# Fitting a minibinder to a streptococcal YlbF family regulator

The helices at this site on a YlbF family regulator from Streptococcus mix oily side chains with polar and charged ones. A binder must cover the former without stranding the latter away from water or a partner.

Target sequence: MTTYEQALSQLKELLSQHDTIQSFKEAQAKIEQLPDLTENVIAMKSYQQKAVLMQKLDKPQASEDNAHASQQLKDSLDELPIVQDYRRQMQDASDLLSHITKRIEDQINKELSNGK

Starting binder, a 63-residue minibinder with three helices: MSEKEKKKENKKKVHKAITRFLRRLIFDPFSDPEELKSFLEEIAKEAGIDVEELAEIFLRAIQ

Computed backbone of the complex, before any changes:
């Protein structure tokens, strides 16, 4: 196994066992086991897509009606503790991704300066 | 296209490639190992460094 393949394997292991990643996946699994919640999310996205389509077709009243329906579902979902937890975990995972991306970029820029 | 614009464009490509790789690695636990290698090779190509050096950088950044 090359150094490259060893590093890739270790990278997957470290990320999969990271507390932030595990917490996000647990929250995601809880959401996915609630079919009524999943149906409401699908409906919310469908209304939003219809609102965008109606705006493109120059039907502003229909666009507004669909946007309103989407927003009512969003407000209802936003009040649920399980949804609030999922969003918190998603934000933490996104913050981790941004942090790691910046560290990688900084190190690459450092290597380019030295290797040029 | 000026050298400054080329450098800025290349940095955007590297940023996008790193983000795509990490999103795949974090949010898709069943990612194909060959696909992940392909993402690293793309990043290495865009960054102009050796793929094995890149892999060591990723490993250090996560630890």
């Amino acid at each position: 196994m090359t150094t490259y393949e060893q590093a890739l394997s270790q990278l997957k292991e470290l990320l999969s066992q990271h507390d932030t990643i595990q917490s996000f996946k647990e929250a995601q699994a809880k959401i996915e086991q609630l079919p009524d919640l999943t149906e409401n999310v699908i409906a919310m996205k469908s209304y939003q897509q219809k609102a965008v389509l109606m705006q493109k077709l120059d039907k502003p009243q229909a666009s507004e009606d669909n946007a309103h329906a989407s927003q009512q579902l969003k407000d209802s979902l936003d009040e649920l503790p399980i949804v609030q937890d999922y969003r918190r975990q998603m934000q933490d995972a996104s913050d981790l991704l941004s942090h790691i991306t910046k560290r990688i970029e900084d190190q690459i820029n450092k290597e380019l300066s030295n290797g040029k | 296209m000026s050298e400054k614009e080329k450098k800025k464009e290349n940095k955007k490509k590297v940023h996008k490639a790193i983000t795509r790789f990490l999103r795949r690695l974090i949010f898709d636990p069943f990612s194909d190992p060959e696909e992940l290698k392909s993402f690293l090779e793309e990043i290495a190509k865009e960054a102009g460094i050796d793929v094995e050096e890149l892999a060591e950088i990723f490993l250090r950044a996560i630890q």

All structures and binding effects here come from computer prediction, not laboratory measurement. Each candidate makes edits to the best binder so far, called the parent sequence.

## 1. I18K, F27Y and A47E

Problem: What binding outcome is expected from I18K, F27Y and A47E?

Solution: Binding is likely much impaired, and no reliable complex emerges. In the parent sequence, first-helix I18 rests on target T101 and I104, F27 on target F24 and A93, and second-helix A47 on target I108. Each edit brings polarity to a largely nonpolar contact, a plausible cost, though their effects cannot be separated.

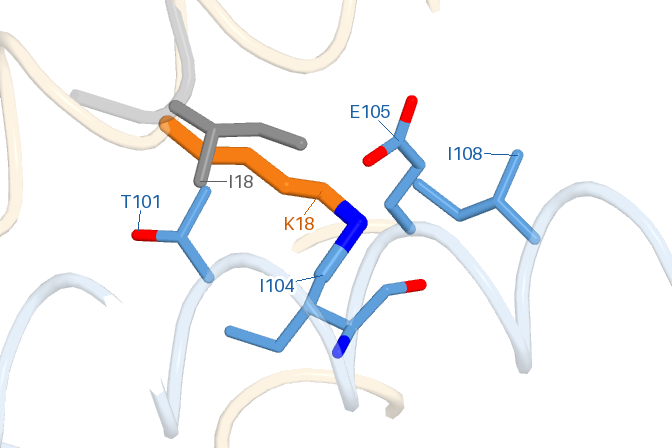
I18K near target T101, I104, E105 and I108, with the old side chain gray, the new one orange and target residues blue. Each close-up shows one of several predicted models, with close polar atoms joined by dashes; some don't hold up in repeat predictions, and the text doesn't count them.

## 2. I26V and E52D

Problem: Is the candidate with I26V and E52D a downgrade?

Solution: No, it is a predicted upgrade and becomes the parent sequence. The smaller V26 gives up target L15 but keeps target I21, L97 and a backbone hydrogen bond with target K25. In the third helix, the shortened acid moves from target Y4 to T3. Binder F27 gains target M90 and S94, and binder E41 hydrogen-bonds to target Y4. Either shortening may let the helices settle better.

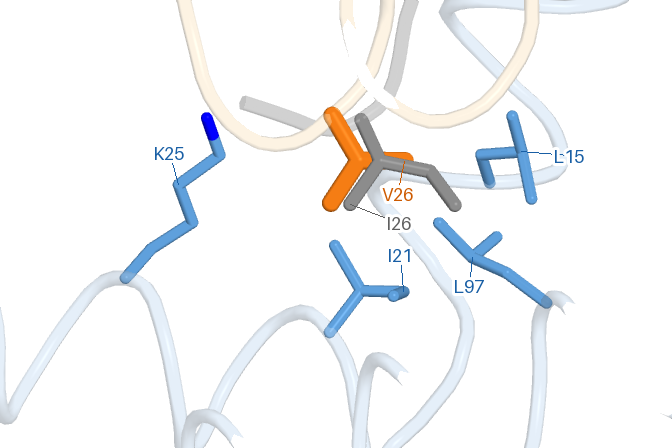
I26V beside target L15, I21, K25 and L97.

## 3. V26N, A47L and E53R

Problem: Do V26N, A47L and E53R enhance binding?

Solution: No, predicted binding falls sharply, with no dependable pose. V26N puts an amide against target I21 and L97, A47L adds bulk by target I108, and third-helix E53R reverses a charge near target E111. The charge reversal looks chemically favorable, so the other edits are likelier suspects.

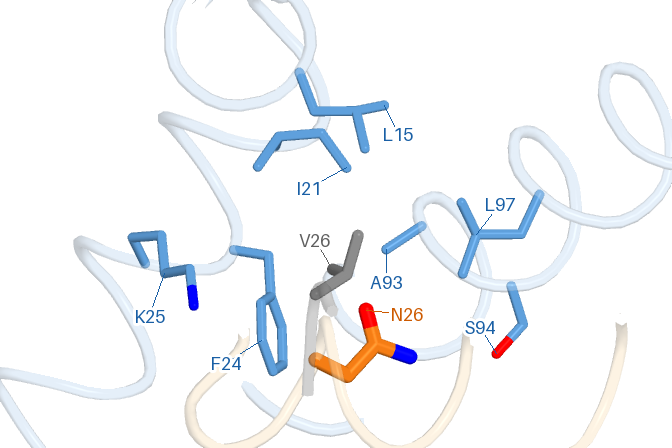
V26N, laid onto the parent sequence's pose, among target L15, I21, F24, K25, A93, S94 and L97.

## 4. I18N

Problem: How is I18N expected to compare with the parent sequence?

Solution: It is likely far worse, and the binder cannot be placed with confidence. This edit alone replaces the hydrocarbon covering target T101 and I104 with an amide. Together with the earlier lysine candidate, it suggests that this position needs a nonpolar side chain.

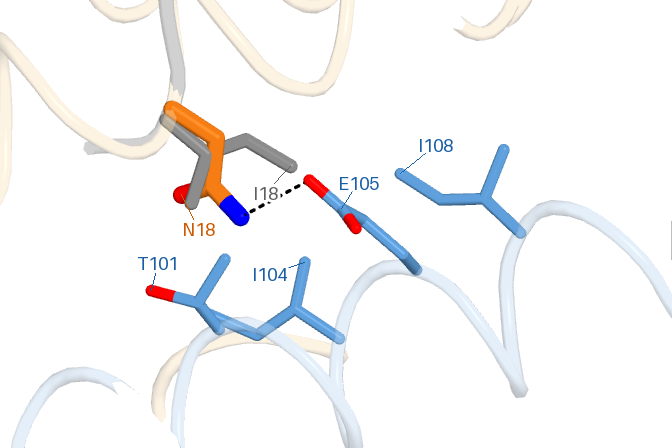
I18N near target T101, I104, E105 and I108.

## 5. L25F, I57F and F58Y

Problem: Should L25F, I57F and F58Y together count as a downgrade?

Solution: Yes, a large predicted one, leaving the pose uncertain. In the parent sequence, first-helix L25 meets target K12 and L15. On the third helix, I57 lies along target I104, Q107, I108 and E111, while F58 bridges target L11 and I104. The new rings may crowd these contacts, or the hydroxyl may be buried without a partner.

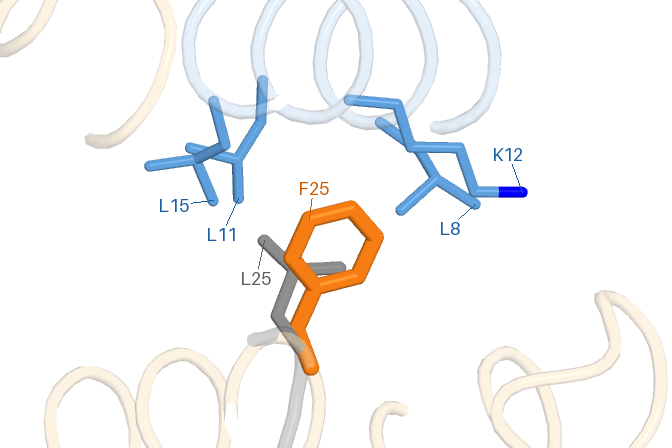
L25F beside target L8, L11, K12 and L15.

## 6. I62A

Problem: Does I62A strengthen binding?

Solution: No, predicted binding is essentially unaltered, and the parent sequence stays. Near the binder's end, I62 touches target L11, L14, L15 and I100, a patch that alanine only grazes. Binder V26 picks up target L15, while F27 loses target M90 and S94. The bulk at position 62 appears dispensable.

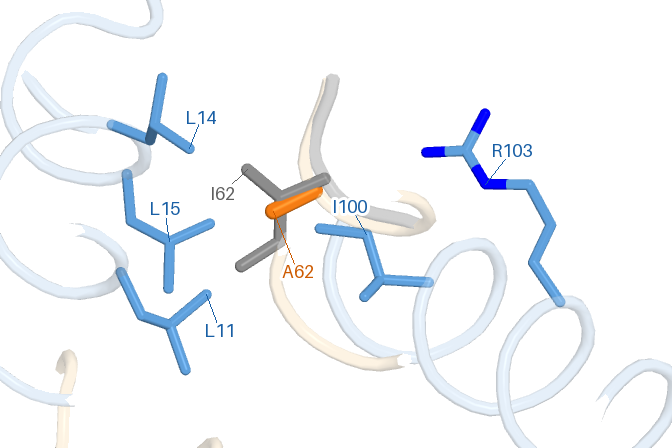
I62A among target L11, L14, L15, I100 and R103.

## 7. L25I, V26N and I62S

Problem: What is the expected effect of L25I, V26N and I62S?

Solution: Binding is likely much weaker, with no trustworthy pose. L25I shifts the side chain's branch point beside target K12 and L15, while the other edits bring polar groups to oily patches. Both candidates carrying V26N fare badly, which casts suspicion on it without isolating it.

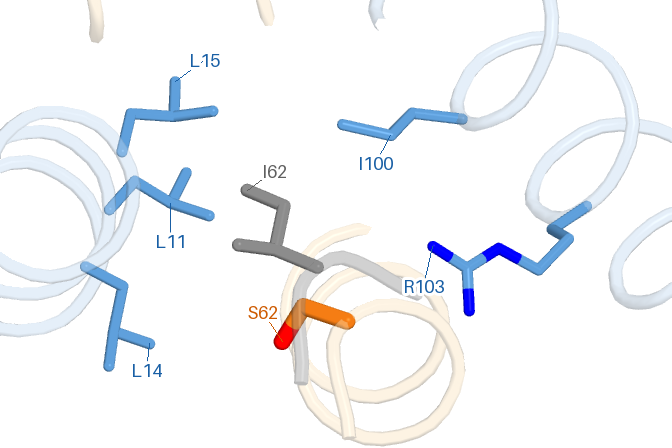
I62S, laid onto the parent sequence's pose, among target L11, L14, L15, I100 and R103.

## 8. R23F

Problem: Would R23F be a step down?

Solution: Yes, it is a predicted downgrade. First-helix R23 hydrogen-bonds to target S94, whereas phenylalanine cannot and merely brushes target L97. Binder F27 also loses target M90 and S94. The ring apparently buries too little to replace the polar contact.

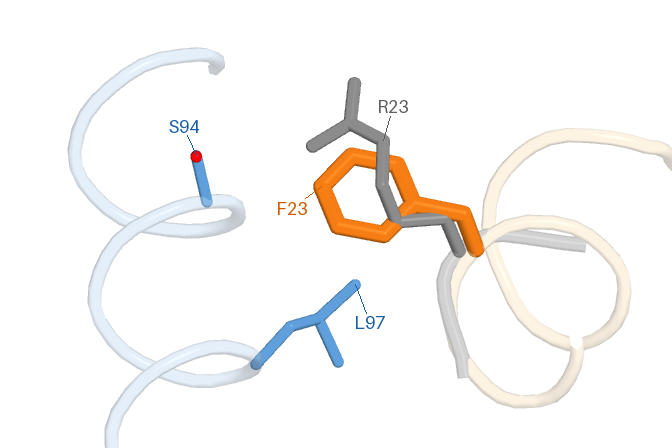
R23F beside target S94 and L97.

## 9. K37L

Problem: Does K37L enhance binding?

Solution: Yes, predicted binding improves, and this becomes the parent sequence. Second-helix K37 lies against target Y4 and forms a salt bridge with target E5. Leucine sacrifices that bridge but still touches both residues and adds target L8, while binder L40 gains target Y4. Nonpolar packing seems to outweigh the ion pair, even though binder D52 loses target T3 and I62 loses target L11.

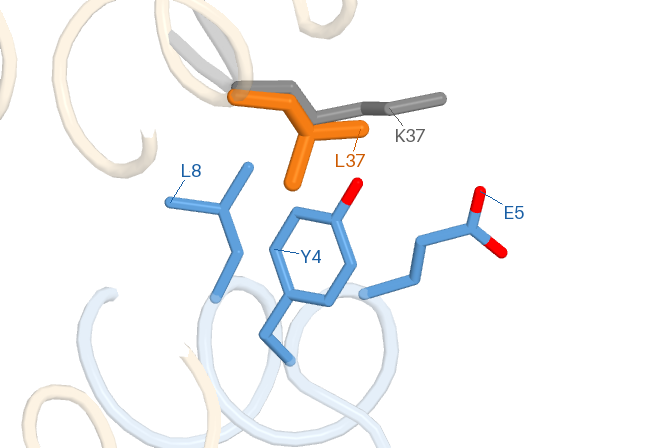
K37L beside target Y4, E5 and L8.

## 10. K11L, F21V and L59Y

Problem: How are K11L, F21V and L59Y expected to affect binding?

Solution: It is likely much impaired. In the first helix, leucine 11 reaches target I108 and L112, where lysine only skimmed target N109. However, valine 21 loses the ring's hold on target L8 and L11. Third-helix tyrosine 59 just grazes target Q10, where leucine met target A7, Q10 and L11. Binder I18 also loses target T101, and L22 loses target L97. Packing gained at the edge apparently cannot offset these central losses.

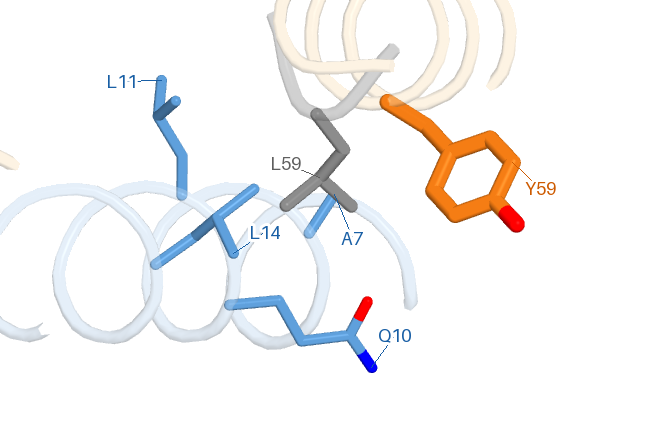
L59Y near target A7, Q10, L11 and L14.

## 11. L40E, D52R and L59Y

Problem: Is the candidate with L40E, D52R and L59Y a downgrade?

Solution: Yes, predicted binding is worse. Second-helix L40 covers target Y4, which glutamate scarcely reaches. D52 touches target M1 and hydrogen-bonds to the target's Y4 backbone, whereas arginine finds no lasting partner. Binder Y59 keeps only target Q10, and A55 loses target Y4. Loosening around that target tyrosine may explain the drop, though no edit is isolated.

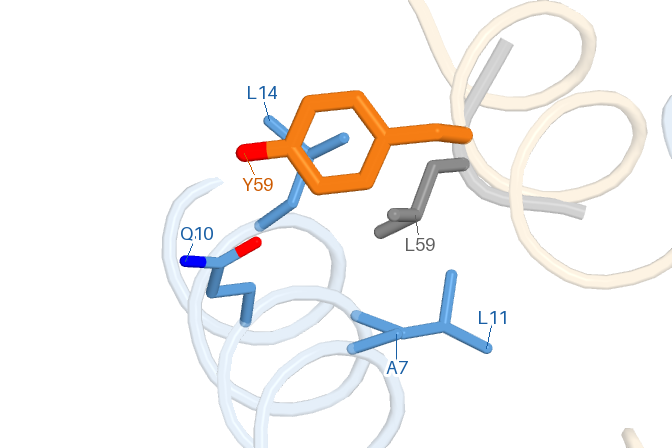
L59Y near target A7, Q10, L11 and L14.

## 12. A55L

Problem: Does A55L improve binding?

Solution: No, the prediction is about unchanged, so the edit is not kept. On the third helix, leucine retains alanine's contact with target Y4 and adds target A7. Meanwhile binder E41 loses its hydrogen bond and packing with target Y4, and L37 loses target E5. The gain and losses may cancel.

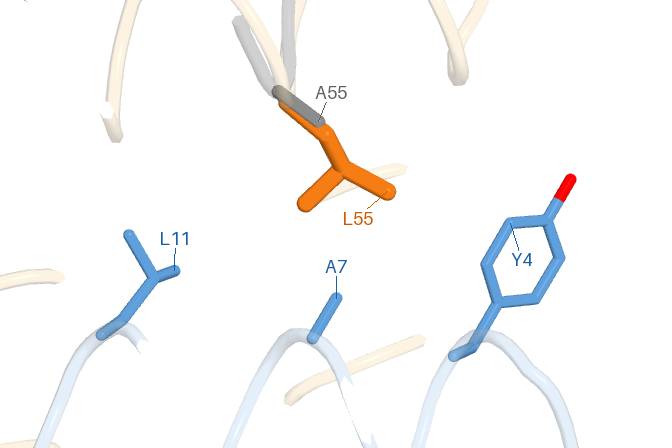
A55L beside target Y4, A7 and L11.

## 13. P33K, E53R and A61G

Problem: What outcome is expected from P33K, E53R and A61G?

Solution: Binding is likely improved, and this becomes the parent sequence. R53 replaces a like-charge encounter with target E111 by a salt bridge. Third-helix G61 gives up packing on target R103 and I104 but keeps the backbone hydrogen bond to target R103. Second-helix position 33 hardly reaches target L8 before or after. The charge reversal is an appealing but unisolated explanation, and it also featured in the far poorer candidate with V26N and A47L.

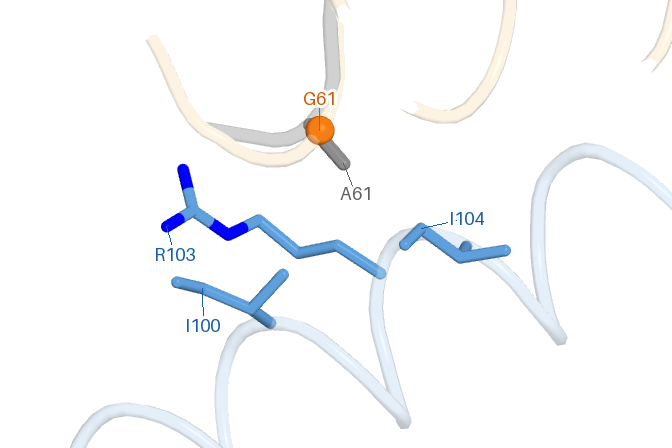
A61G beside target I100, R103 and I104.

## 14. I18N and L22T

Problem: Do I18N and L22T amount to a downgrade?

Solution: Yes, a large predicted one, with no convincing complex. In the parent sequence, these first-helix neighbors together cover target L97, I100, T101 and I104. Smaller, polar replacements probably cover that strip poorly. I18N was already damaging alone, so the effect of L22T remains unknown.

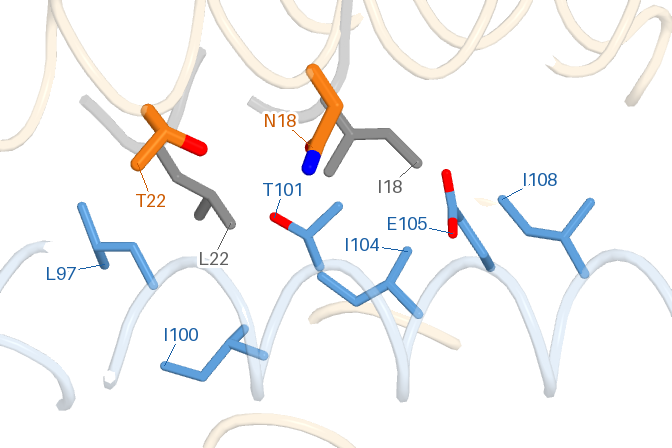
L22T and I18N, laid onto the parent sequence's pose, near target L97, I100, T101, I104, E105 and I108.

## 15. F58M

Problem: Does F58M enhance binding?

Solution: No, predicted binding holds level, and the parent sequence stays. Methionine spans target L11 and I104 as phenylalanine does, suggesting that a ring is optional here. New contacts from binder R23 to target L97, and from I49 to target I108 and L112, bring no clear benefit.

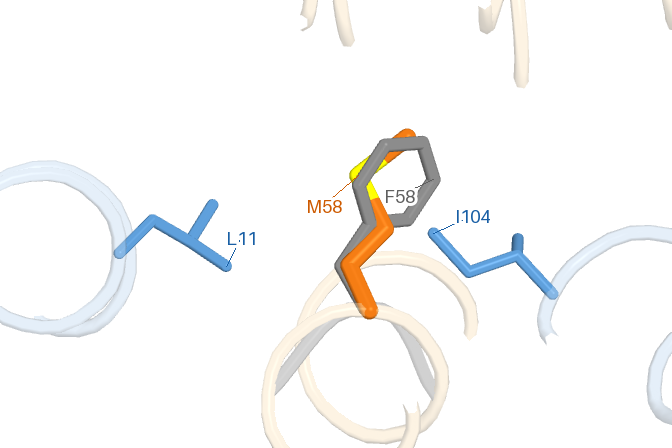
F58M beside target L11 and I104.

## 16. K33Q

Problem: How is K33Q expected to compare with the parent sequence?

Solution: It is likely comparable and is not carried forward. Glutamine settles against target L8, which lysine only brushes, and hydrogen-bonds to target K12. Binder F21 loses target L8, perhaps offsetting those gains.

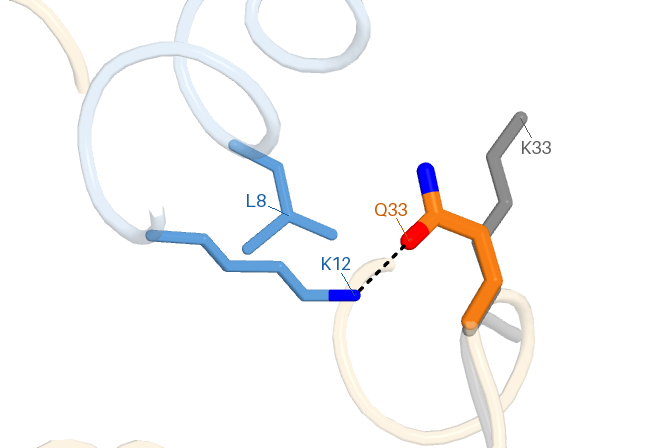
K33Q beside target L8 and K12.

## What this target wants

The best design is candidate 13, carrying I26V, P33K, K37L, E52D, E53R and A61G. It has a confidently modelled interface and is predicted to bind far better than the starting binder.

Final sequence: MSEKEKKKENKKKVHKAITRFLRRLVFDPFSDKEELLSFLEEIAKEAGIDVDRLAEIFLRGIQ

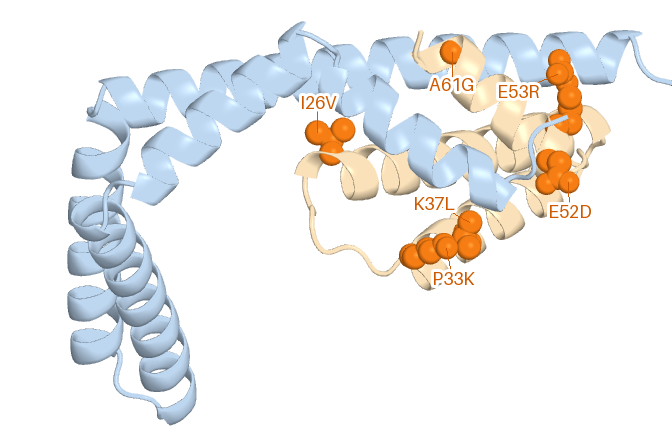
The final complex, with the target pale blue, the binder pale orange and side chains that differ from the start as orange spheres.

The predictions favor a nonpolar core. Binder I18, L22 and V26 cover the target's strip from L97 to I104, while F21, L25, F58 and L59 cover the helix bearing target L11. The evidence is most direct for I18. Leucine at binder position 37 is favored over lysine against target Y4 and L8, with L40 alongside.

Around that core, the predictions favor binder R23 for hydrogen bonding to target S94. Less certainly, they favor a short acid at position 52 near the target's Y4 backbone and arginine at 53 opposite target E111. Binder Q33, L55, M58 and A62 are each tolerated without clear gain.

Above all, the predictions argue against a polar side chain at binder position 18, and they also disfavor phenylalanine at 23. Asparagine at 26, valine at 21, glutamate at 40, tyrosine at 59 and larger rings at 25, 57 and 58 warrant caution, although each appears only alongside other edits.